# Designing a Minibinder Against a DUF2693 Domain-Containing Protein, One Mutant at a Time

The target is a DUF2693 domain-containing protein, and the binder is an 84-residue minibinder.

Target sequence: MKRTDLSIIMRTAWQMCRATGVTFAECLHKAWQVFKLKIKMRAGIVQFFYLKSSTGELRQAFGTLKDDLCPETKGDDRKPNKHLVTYYDTVAEGWRSFRMFNFVKVI

Starting binder: GLSLAERLFEEMERMGLGPDAGVLVAFVYLRERGRDPFEAFREEGIRTEEDLIEKARRRFARDPRKREFLEYVLREMERAAAAQ

Folding the sequences together gives this model.
């Protein structure tokens, strides 16, 4: 872990805490889990679970952020959202997002 | 090199501790950055370092691993202060 890594995790946790009203400790734990998920997704395909914000239903994902596994065209019309995690779902063959706080676990 | 906060976070993970132990790590992190940690923790009722320690002792009283982690954090903070 580098100092910049912990800074990212802390900033994410503060933003999440302010947005959700959940305690900082819980937001820190979730931010850390999501940070590790993103690192793994940059290296390959990761199987993980999250809750869909619209339905509360559990979703299984096979997601990646690795450049050579993602579609070459990235739309610049996507707006950054600090509360969402965006990933390419290799089974659905499309980009998906989930609320960071709804992350459950990596397999 | 890892900072003190980063080492504490890794130890917290190694011990399998939950989110409430992370408050101690965040406190050390903010102090290392020269930021006022008590503004960030106001809604959690933590206004001084003594408040943080007392709250942690009460919350960790029933979990020997969390008590051990608290003592570890306090020792490492003392060591870091002595080295300055």
């Amino acid at each position: 872990m580098k100092r910049t890594d912990l800074s990212i995790i802390m900033r994410t946790a503060w933003q999440m805490c302010r947005a959700t009203g959940v305690t900082f400790a819980e937001c820190l734990h979730k931010a850390w889990q999501v940070f590790k998920l993103k690192i793994k997704m940059r290296a390959g395909i990761v199987q993980f679970f999250y809750l869909k914000s619209s339905t509360g239903e559990l979703r299984q994902a096979f997601g990646t952020l690795k450049d050579d596994l993602c579609p070459e065209t990235k739309g610049d019309d996507r707006k950054p959202n600090k509360h969402l995690v965006t990933y390419y779902d290799t089974v659905a063959e499309g980009w998906r997002s989930f609320r960071m706080f709804n992350f459950v676990k990596v397999i | 090199g890892l900072s003190l906060a980063e080492r504490l976070f890794e130890e917290m993970e190694r011990m399998g501790l939950g989110p409430d132990a992370g408050v101690l790590v965040a406190f050390v992190y903010l102090r290392e950055r020269g930021r006022d940690p008590f503004e960030a923790f106001r809604e959690e009722g933590i206004r001084t370092e003594e408040d943080l320690i007392e709250k942690a002792r009460r919350r960790f009283a029933r979990d020997p691993r969390k008590r051990e982690f608290l003592e570890y954090v306090l020792r490492e903070m003392e060591r870091a202060a002595a080295a300055q």

Every structure and every binding effect described here is a computer prediction; none has been measured in a laboratory.

## Trial 1: Ala5Leu + Phe9Asp + Val25Asp

What happens when the binder's helix 1 trades a small Ala5 for Leu and an aromatic Phe9 for Asp, while Val25 on helix 2 also becomes Asp?

Result: Predicted affinity falls, so the starting design remains the baseline. Neither the baseline nor this mutant has a placement on the target that the model trusts, so there are no contacts to compare. A plausible inference is that two new negative charges cost the binder greasy surface it needs. The three swaps arrive together, though, and none can be blamed alone.

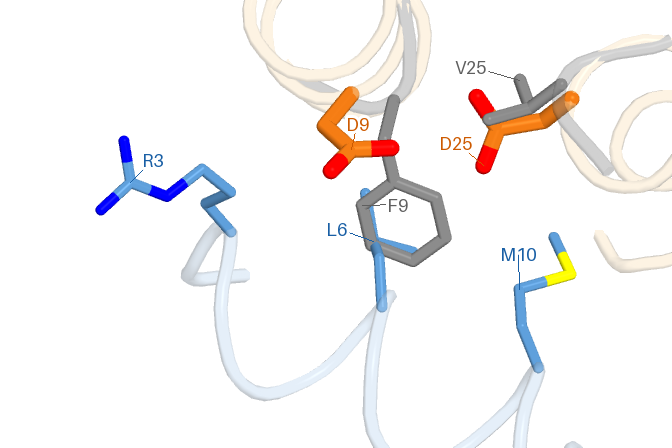
Close-up of Phe9Asp and Val25Asp, with the old binder laid onto the new pose, near the target's Arg3, Leu6 and Met10; the old side chains are gray, the new ones orange and the target's residues blue. Throughout, dashed lines are the polar contacts of just the one model drawn; the description keeps to bonds found in a majority of the models.

## Trial 2: Ala26Gly

Ala26 sits on the binder's helix 2. Does it matter if its single methyl group is removed?

Result: This mutant is expected to be a weaker binder, and the starting design stays as the baseline. The model still offers no reliable placement before or after the swap, so contacts cannot account for the drop. The change itself is tiny, which suggests that even a methyl group's worth of side chain may count at this position.

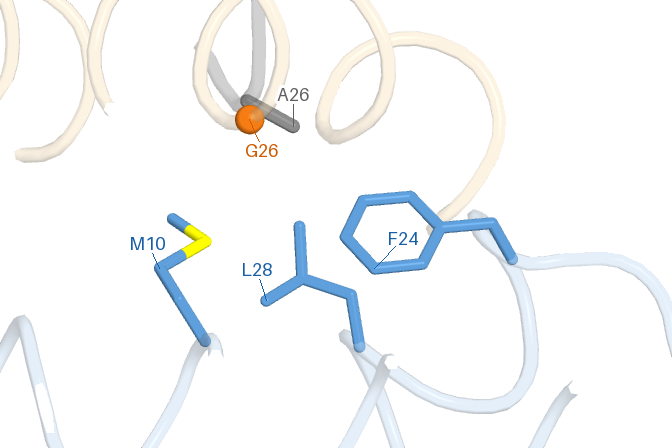
Close-up of Ala26Gly near the target's Met10, Phe24 and Leu28.

## Trial 3: Pro19Gly + Tyr29Phe + Phe41Met

Two swaps fall on helix 2 of the binder: Pro19 becomes Gly, and Tyr29 loses its hydroxyl to become Phe. On helix 3, Phe41 becomes the flexible, still greasy Met. Does the trio shift binding?

Result: Computed binding stays about level, and the baseline is unchanged. With no dependable pose on either side, the contacts cannot say whether the three swaps are each harmless or offset one another. Two of them do keep a large, mostly greasy side chain, which may be part of why little changes.

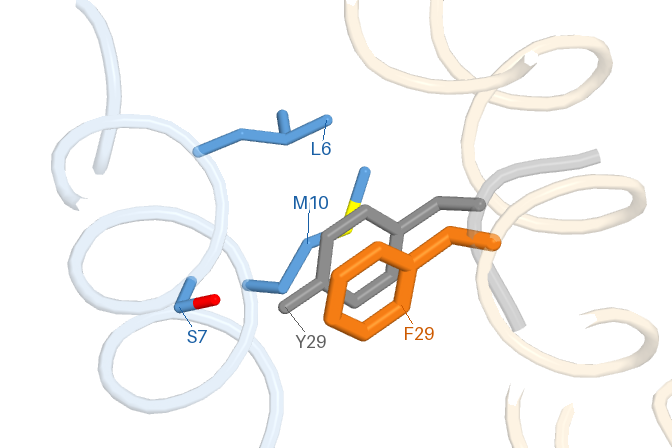
Close-up of Tyr29Phe near the target's Leu6, Ser7 and Met10.

## Trial 4: Leu2Trp + Phe9Trp + Arg33Trp

Trp is the largest side chain available. What do three of them do, replacing Leu2 in the binder's leading loop, Phe9 on helix 1 and Arg33 on helix 2?

Result: The prediction barely moves, and the starting design is still the baseline. The model does not place either version with confidence, so the contacts give no explanation. At most, one can infer that adding aromatic bulk is not enough by itself to improve this design.

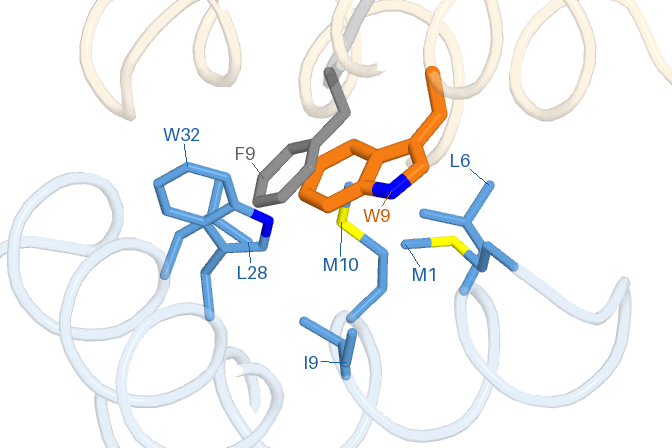
Close-up of Phe9Trp near the target's Met1, Leu6, Ile9, Met10, Leu28 and Trp32.

## Trial 5: Ala5Arg + Leu30Ile + Phe41Tyr

This mutant puts a long, positively charged Arg at position 5 on helix 1, reshapes Leu30 into Ile on helix 2, and adds a hydroxyl to Phe41 on helix 3. How does the binder fare?

Result: The combination is expected to hurt binding, and the baseline does not change. There is again no trustworthy pose to inspect. Arg5 is the most drastic change in size and charge, so it is a reasonable suspect, but nothing here separates it from the other two swaps.

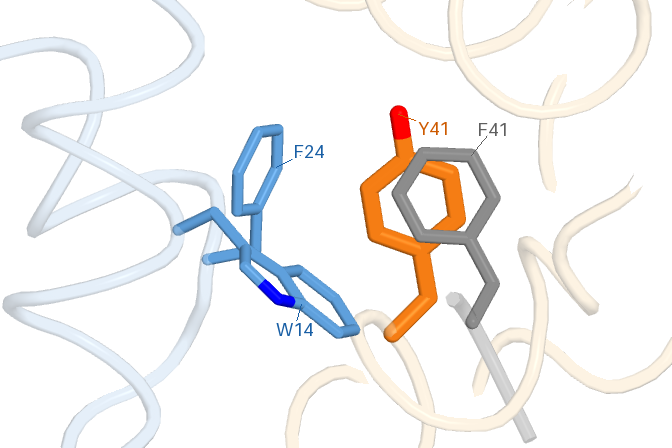
Close-up of Phe41Tyr near the target's Trp14 and Phe24.

## Trial 6: Glu6Asp + Leu30Ile + Glu78Ala

Here Glu6 on helix 1 is shortened to Asp, keeping its negative charge. Leu30 on helix 2 becomes Ile, and Glu78 on helix 5 becomes Ala. What does this set do?

Result: Predicted affinity rises by a large margin, and this mutant becomes the new baseline. It also comes with a confident pose. In it, the binder's Asp6 hydrogen-bonds to the target's Thr4 and packs against it, while Ile30 nestles against the target's Met10 and Phe24. Ala78 makes no lasting contact with the target. The first two swaps look like the likelier contributors, but the gain belongs to the set, since no mutant tests them separately.

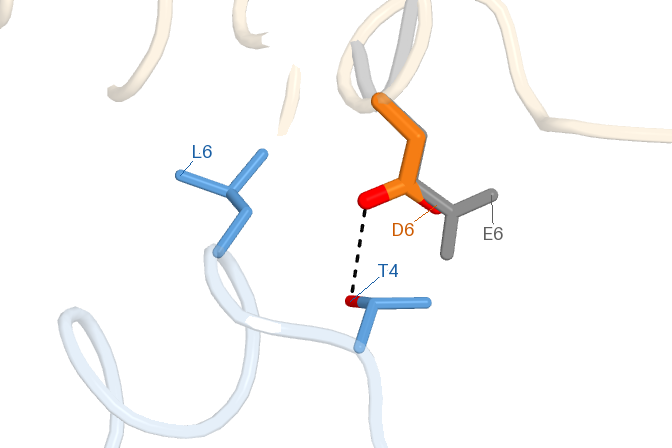
Close-up of Glu6Asp, with the old binder laid onto the new pose, near the target's Thr4 and Leu6.

## Trial 7: Tyr29Lys

Tyr29, on the binder's helix 2, carries a broad aromatic ring. Can a long, positively charged Lys take its place?

Result: The swap is predicted to destabilize the complex severely, and the baseline stands. In the baseline, Tyr29 lies against the target's Leu6, Ser7 and Met10. With Lys29, the model loses its confident placement altogether. The likely reason is that a charged chain is a poor substitute for an aromatic ring beside greasy Leu6 and Met10.

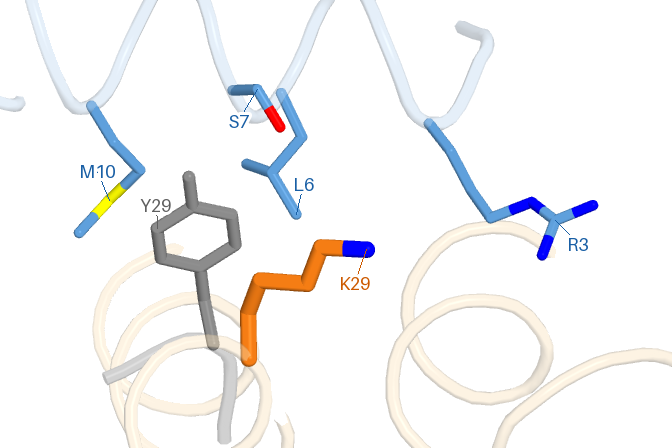
Close-up of Tyr29Lys near the target's Arg3, Leu6, Ser7 and Met10.

## Trial 8: Glu44Gln

Glu44 on helix 3 of the binder becomes Gln, nearly the same in size but without the negative charge. Is the charge important?

Result: Computed binding goes down sharply, and the baseline is kept. Glu44 packs against the target's Ala25, and the Gln44 mutant has no confident pose. Because the two side chains are so alike in size, the lost charge is the natural suspect. Packing on an alanine does not show why a charge should matter so much, so that remains an inference.

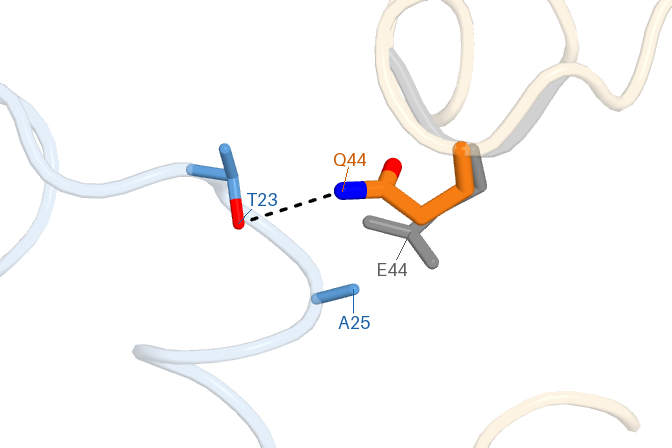
Close-up of Glu44Gln near the target's Thr23 and Ala25.

## Trial 9: Glu13Gln

The same exchange can be made on the binder's helix 1, where Glu13 becomes Gln. Does this position tolerate a neutral side chain?

Result: This mutant is expected to be a much weaker binder, so the baseline carries on. Glu13 forms a salt bridge with the target's Lys36, whereas Gln13 has no steady contact with the target. Elsewhere, the binder's Ala26 also loses its packing on the target's Leu28. Loss of charge pairing is the simplest explanation: neutral Gln cannot form a salt bridge.

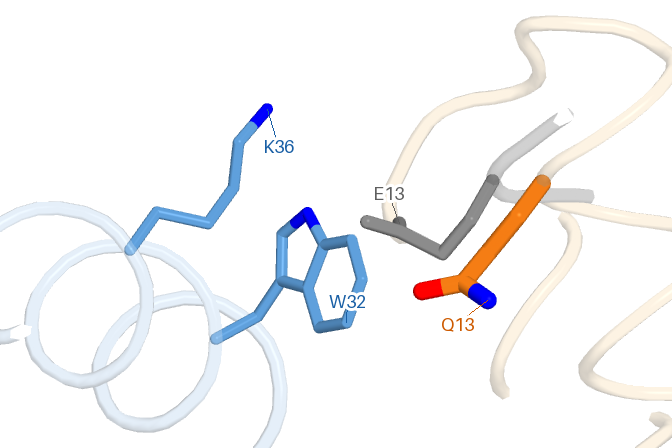
Close-up of Glu13Gln near the target's Trp32 and Lys36.

## Trial 10: Pro19Glu

Pro19 belongs to helix 2 of the binder. What if this compact, greasy residue becomes a longer, negatively charged Glu?

Result: Predicted affinity falls steeply, and the baseline remains in place. Pro19 rests against the target's His29 and Trp32; once Glu replaces it, the model has no confident arrangement to offer. A charged side chain is probably a worse match than proline for the face of Trp32.

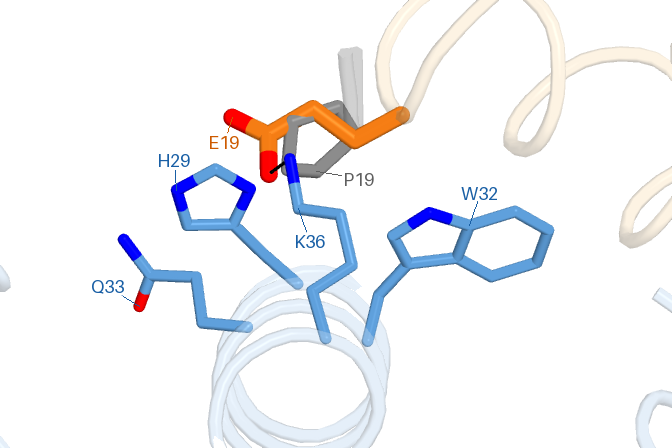
Close-up of Pro19Glu near the target's His29, Trp32, Gln33 and Lys36.

## Trial 11: Ala5Val

Val is only slightly larger than Ala, and just as greasy. Is there room for it at position 5 on the binder's helix 1?

Result: The swap is expected to hurt, and by a wide margin, so the baseline is not replaced. Ala5 has only a light contact with the target's Leu6, and the mutant loses its confident pose. Since the polarity hardly changes, the added bulk is the likeliest problem, though such a faint contact does not fully explain so large a fall.

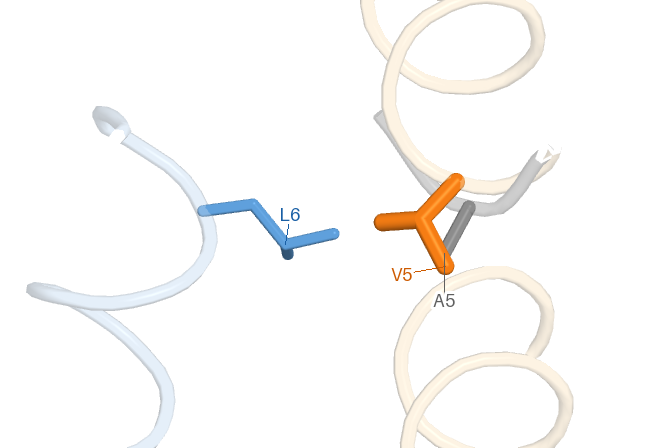
Close-up of Ala5Val, with the mutant laid onto the earlier design's pose, near the target's Leu6.

## Trial 12: Asp6Lys + Tyr29Phe + Arg35Lys

Asp6 on helix 1 switches from negative to positive as Lys, Tyr29 on helix 2 gives up its hydroxyl as Phe, and Arg35, in a loop of the binder, becomes Lys. Do the three work together?

Result: Computed binding drops dramatically, and the baseline holds. The baseline's Asp6 hydrogen-bonds to and packs on the target's Thr4, Tyr29 covers Leu6, Ser7 and Met10, and Arg35 just grazes Trp14. None of this survives in a confident pose. Reversing the charge at position 6 is the most radical change, but the loss cannot be assigned to it alone.

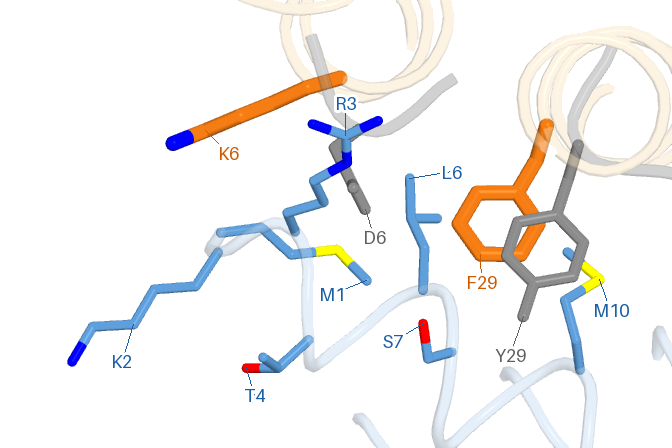
Close-up of Tyr29Phe and Asp6Lys near the target's Met1, Lys2, Arg3, Thr4, Leu6, Ser7 and Met10.

## Trial 13: Ala5Leu + Glu13Gln + Phe41Tyr

This mutant enlarges Ala5 to Leu and neutralizes Glu13 to Gln, both on helix 1, and adds a hydroxyl to Phe41 on helix 3. What is the combined effect?

Result: The complex is predicted to be strongly destabilized, leaving the baseline as it was. At stake are Ala5's light touch on the target's Leu6, Glu13's salt bridge with Lys36 and Phe41's packing on Phe24 and Ala25. Glu13Gln is costly by itself, so the lost charge probably contributes here; the shares of the other two swaps are unknown.

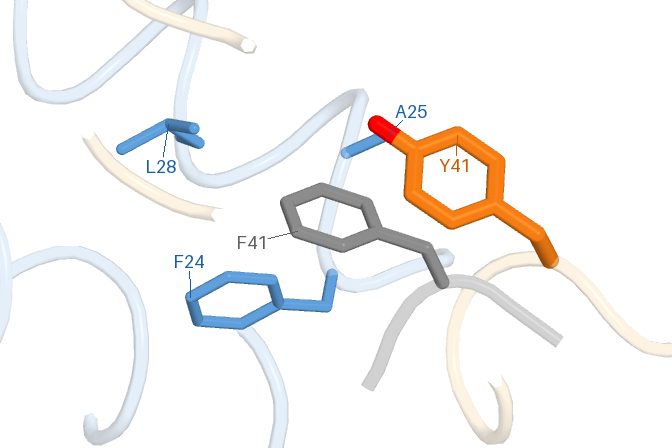
Close-up of Phe41Tyr, with the mutant laid onto the earlier design's pose, near the target's Phe24, Ala25 and Leu28.

## Trial 14: Pro19Ser

Position 19 on helix 2 comes up again, this time with Ser, which is small, uncharged and polar. Does it serve better than Pro?

Result: Predicted affinity falls, though less drastically than with Glu, and Pro19 stays in the baseline. The mutant keeps a confident pose: Ser19 hydrogen-bonds to the target's His29 and still packs on Trp32. On contacts alone this looks like a fair trade, so they do not explain the loss. Perhaps Ser offers less greasy surface than Pro.

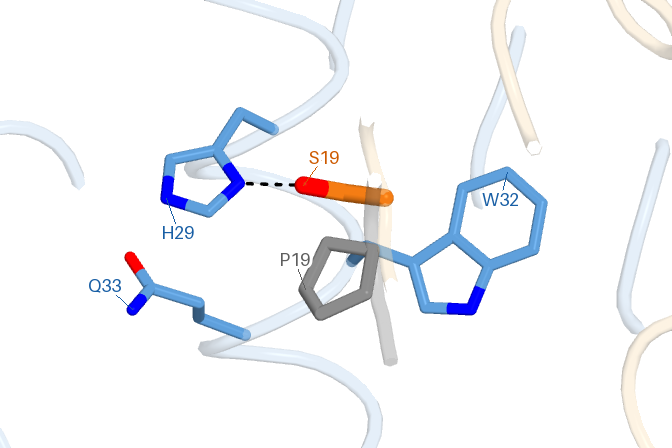
Close-up of Pro19Ser near the target's His29, Trp32 and Gln33.

## Trial 15: Ile30Lys

Ile30 sits on the binder's helix 2. What does a long, charged Lys do there?

Result: This is expected to be a far weaker binder, and the baseline is retained. Ile30 packs against the target's Met10 and Phe24, and the Lys mutant has no confident pose. Putting a positive charge where the neighbors are a greasy Met and an aromatic Phe is the probable fault.

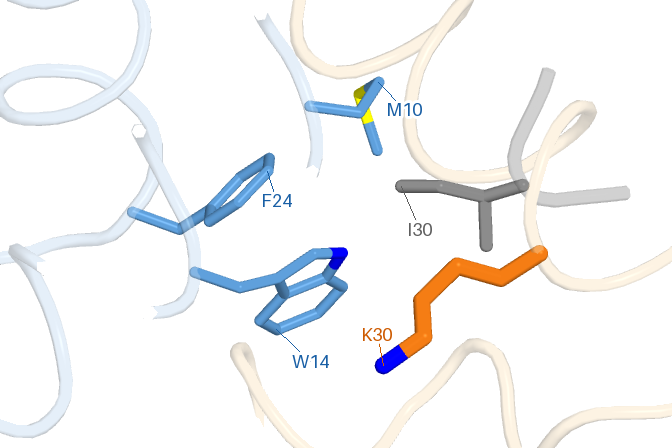
Close-up of Ile30Lys near the target's Met10, Trp14 and Phe24.

## Trial 16: Ile30Thr

Thr is branched like Ile, but smaller and partly polar. Is it a gentler replacement at position 30?

Result: Computed binding again goes down a long way, and Ile30 stays in the baseline. The packing on the target's Met10 and Phe24 has no confident counterpart in the mutant. Because Thr carries no charge, the result hints that this spot needs greasy bulk, not merely the absence of charge.

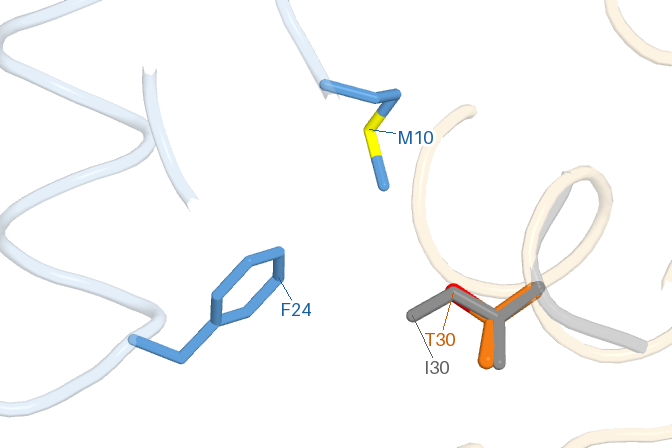
Close-up of Ile30Thr, with the mutant laid onto the earlier design's pose, near the target's Met10 and Phe24.

## Trial 17: Phe9Glu + Met12Ala + Asp36Ala

On helix 1 of the binder, Phe9 becomes charged Glu and Met12 is cut back to Ala. In a loop, Asp36 also becomes Ala. Can the interface absorb all three?

Result: The trio is predicted to weaken binding greatly, and the baseline is untouched. Phe9 packs on the target's Asp5, Leu6, Ile9 and Trp32, and Met12 adds to the cover over Trp32; Asp36 has no steady contact. The mutant has no confident pose. Losing greasy surface at positions 9 and 12 is the likely cause, with the two unseparated.

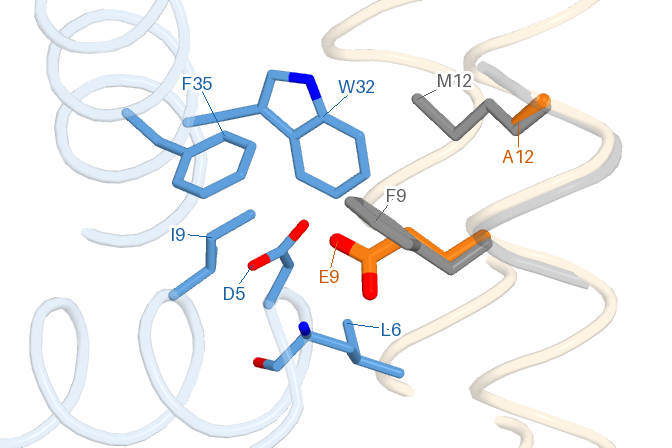
Close-up of Phe9Glu and Met12Ala, with the mutant laid onto the earlier design's pose, near the target's Asp5, Leu6, Ile9, Trp32 and Phe35.

## Trial 18: Gly22Leu

Gly22, on helix 2 of the binder, has no side chain. What happens if it gains a large, greasy one?

Result: The swap is predicted to stabilize the complex strongly, and this mutant becomes the new baseline. Gly22 only brushes the target's Leu28 and Trp32, while Leu22 packs firmly on both. Around it, Glu13 gains a hydrogen bond to Trp32, and Glu44's side chain gains one to the backbone of Ala25; Phe9 gives up its packing on Asp5. The added greasy surface beside Leu28 and Trp32 is the likely source of the gain.

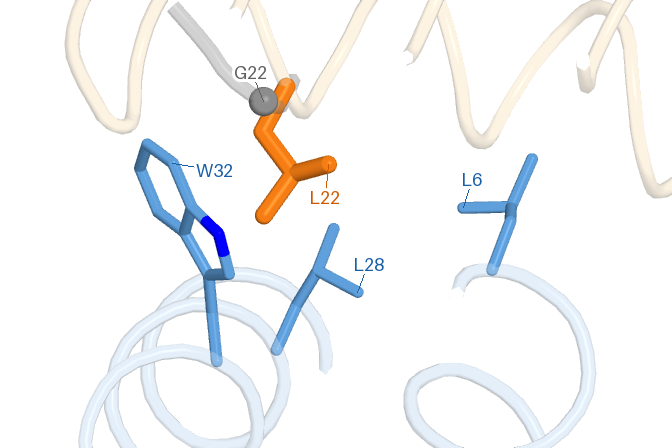
Close-up of Gly22Leu near the target's Leu6, Leu28 and Trp32.

## Trial 19: Phe9Leu + Met12Ala + Ala40Leu

Phe9 becomes Leu, greasy but not aromatic, and Met12 shrinks to Ala, both on helix 1. Ala40 on helix 3 grows to Leu. Does this redistribution of bulk pay off?

Result: Predicted affinity falls heavily, and the baseline stays put. Before the swaps, Phe9 packs on the target's Leu6, Ile9 and Trp32, Met12 on Trp32, and Ala40 on Trp14; afterwards there is no confident pose. Lost bulk on helix 1 or crowding at position 40 could each be responsible, and this mutant cannot tell them apart.

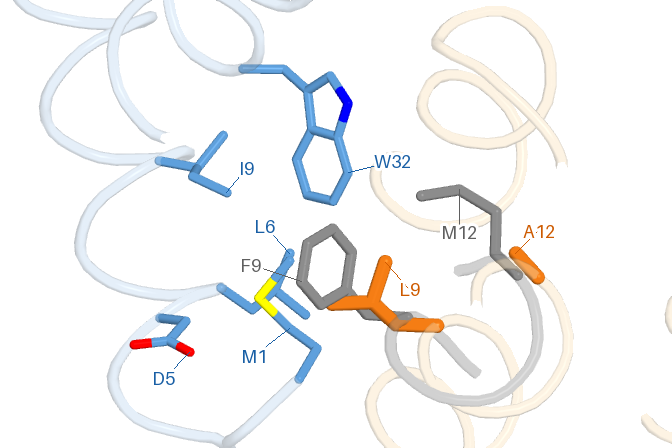
Close-up of Phe9Leu and Met12Ala near the target's Met1, Asp5, Leu6, Ile9 and Trp32.

## The final design

The overall best is the Gly22Leu mutant, which also carries Glu6Asp, Leu30Ile and Glu78Ala. It is predicted to bind far more strongly than the starting design, through a confidently modelled interface.

Final binder: GLSLADRLFEEMERMGLGPDALVLVAFVYIRERGRDPFEAFREEGIRTEEDLIEKARRRFARDPRKREFLEYVLREMARAAAAQ

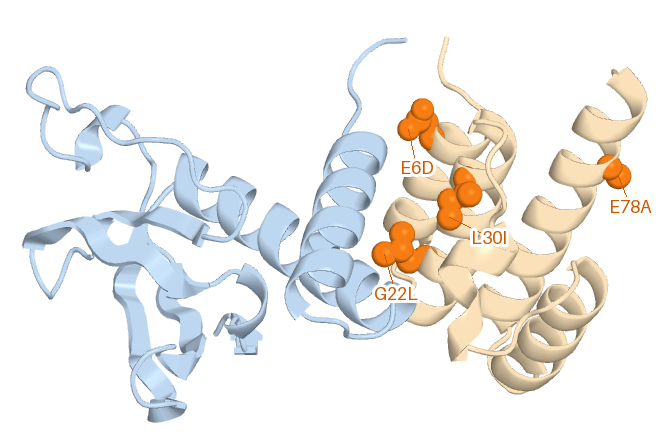
The whole final complex, with the target in pale blue, the binder in pale orange and the side chains that differ from the start as orange spheres.

## What this target wants from a binder

The predictions favor a greasy core built mainly from the binder's helices 1 and 2, set against the target's Leu6, Met10, Leu28 and Trp32. Helix 2 gives the clearest lessons. Position 22 favors Leu over Gly. Position 30 favors Ile, with Lys and Thr each costly alone. Position 29 favors an aromatic ring over Lys; whether Tyr's hydroxyl matters is unsettled, because Phe was tried only in combinations. Pro19 is preferred to Glu or Ser, and Ala26 to Gly.

On helix 1, Phe9 and Met12 supply greasy cover over Trp32. Swaps there were made only in groups, so their individual worth is less certain. Ala5 appears to need to stay small: Val alone is costly, and the groups containing Leu or Arg also lose.

Acidic residues matter at the edges. Glu13 and Glu44 are each strongly preferred to Gln, and Asp6 suits Thr4 in the model, though its own contribution was never isolated. On helix 3, Ala40 and Phe41 sit against Trp14 and against Phe24 and Ala25 respectively, but neither was tested alone.

What to avoid, then, is charge within the greasy face of helix 2, neutral replacements for Glu13 and Glu44, and extra bulk at Ala5. Bulk seems to help only where there is room for it, as at position 22.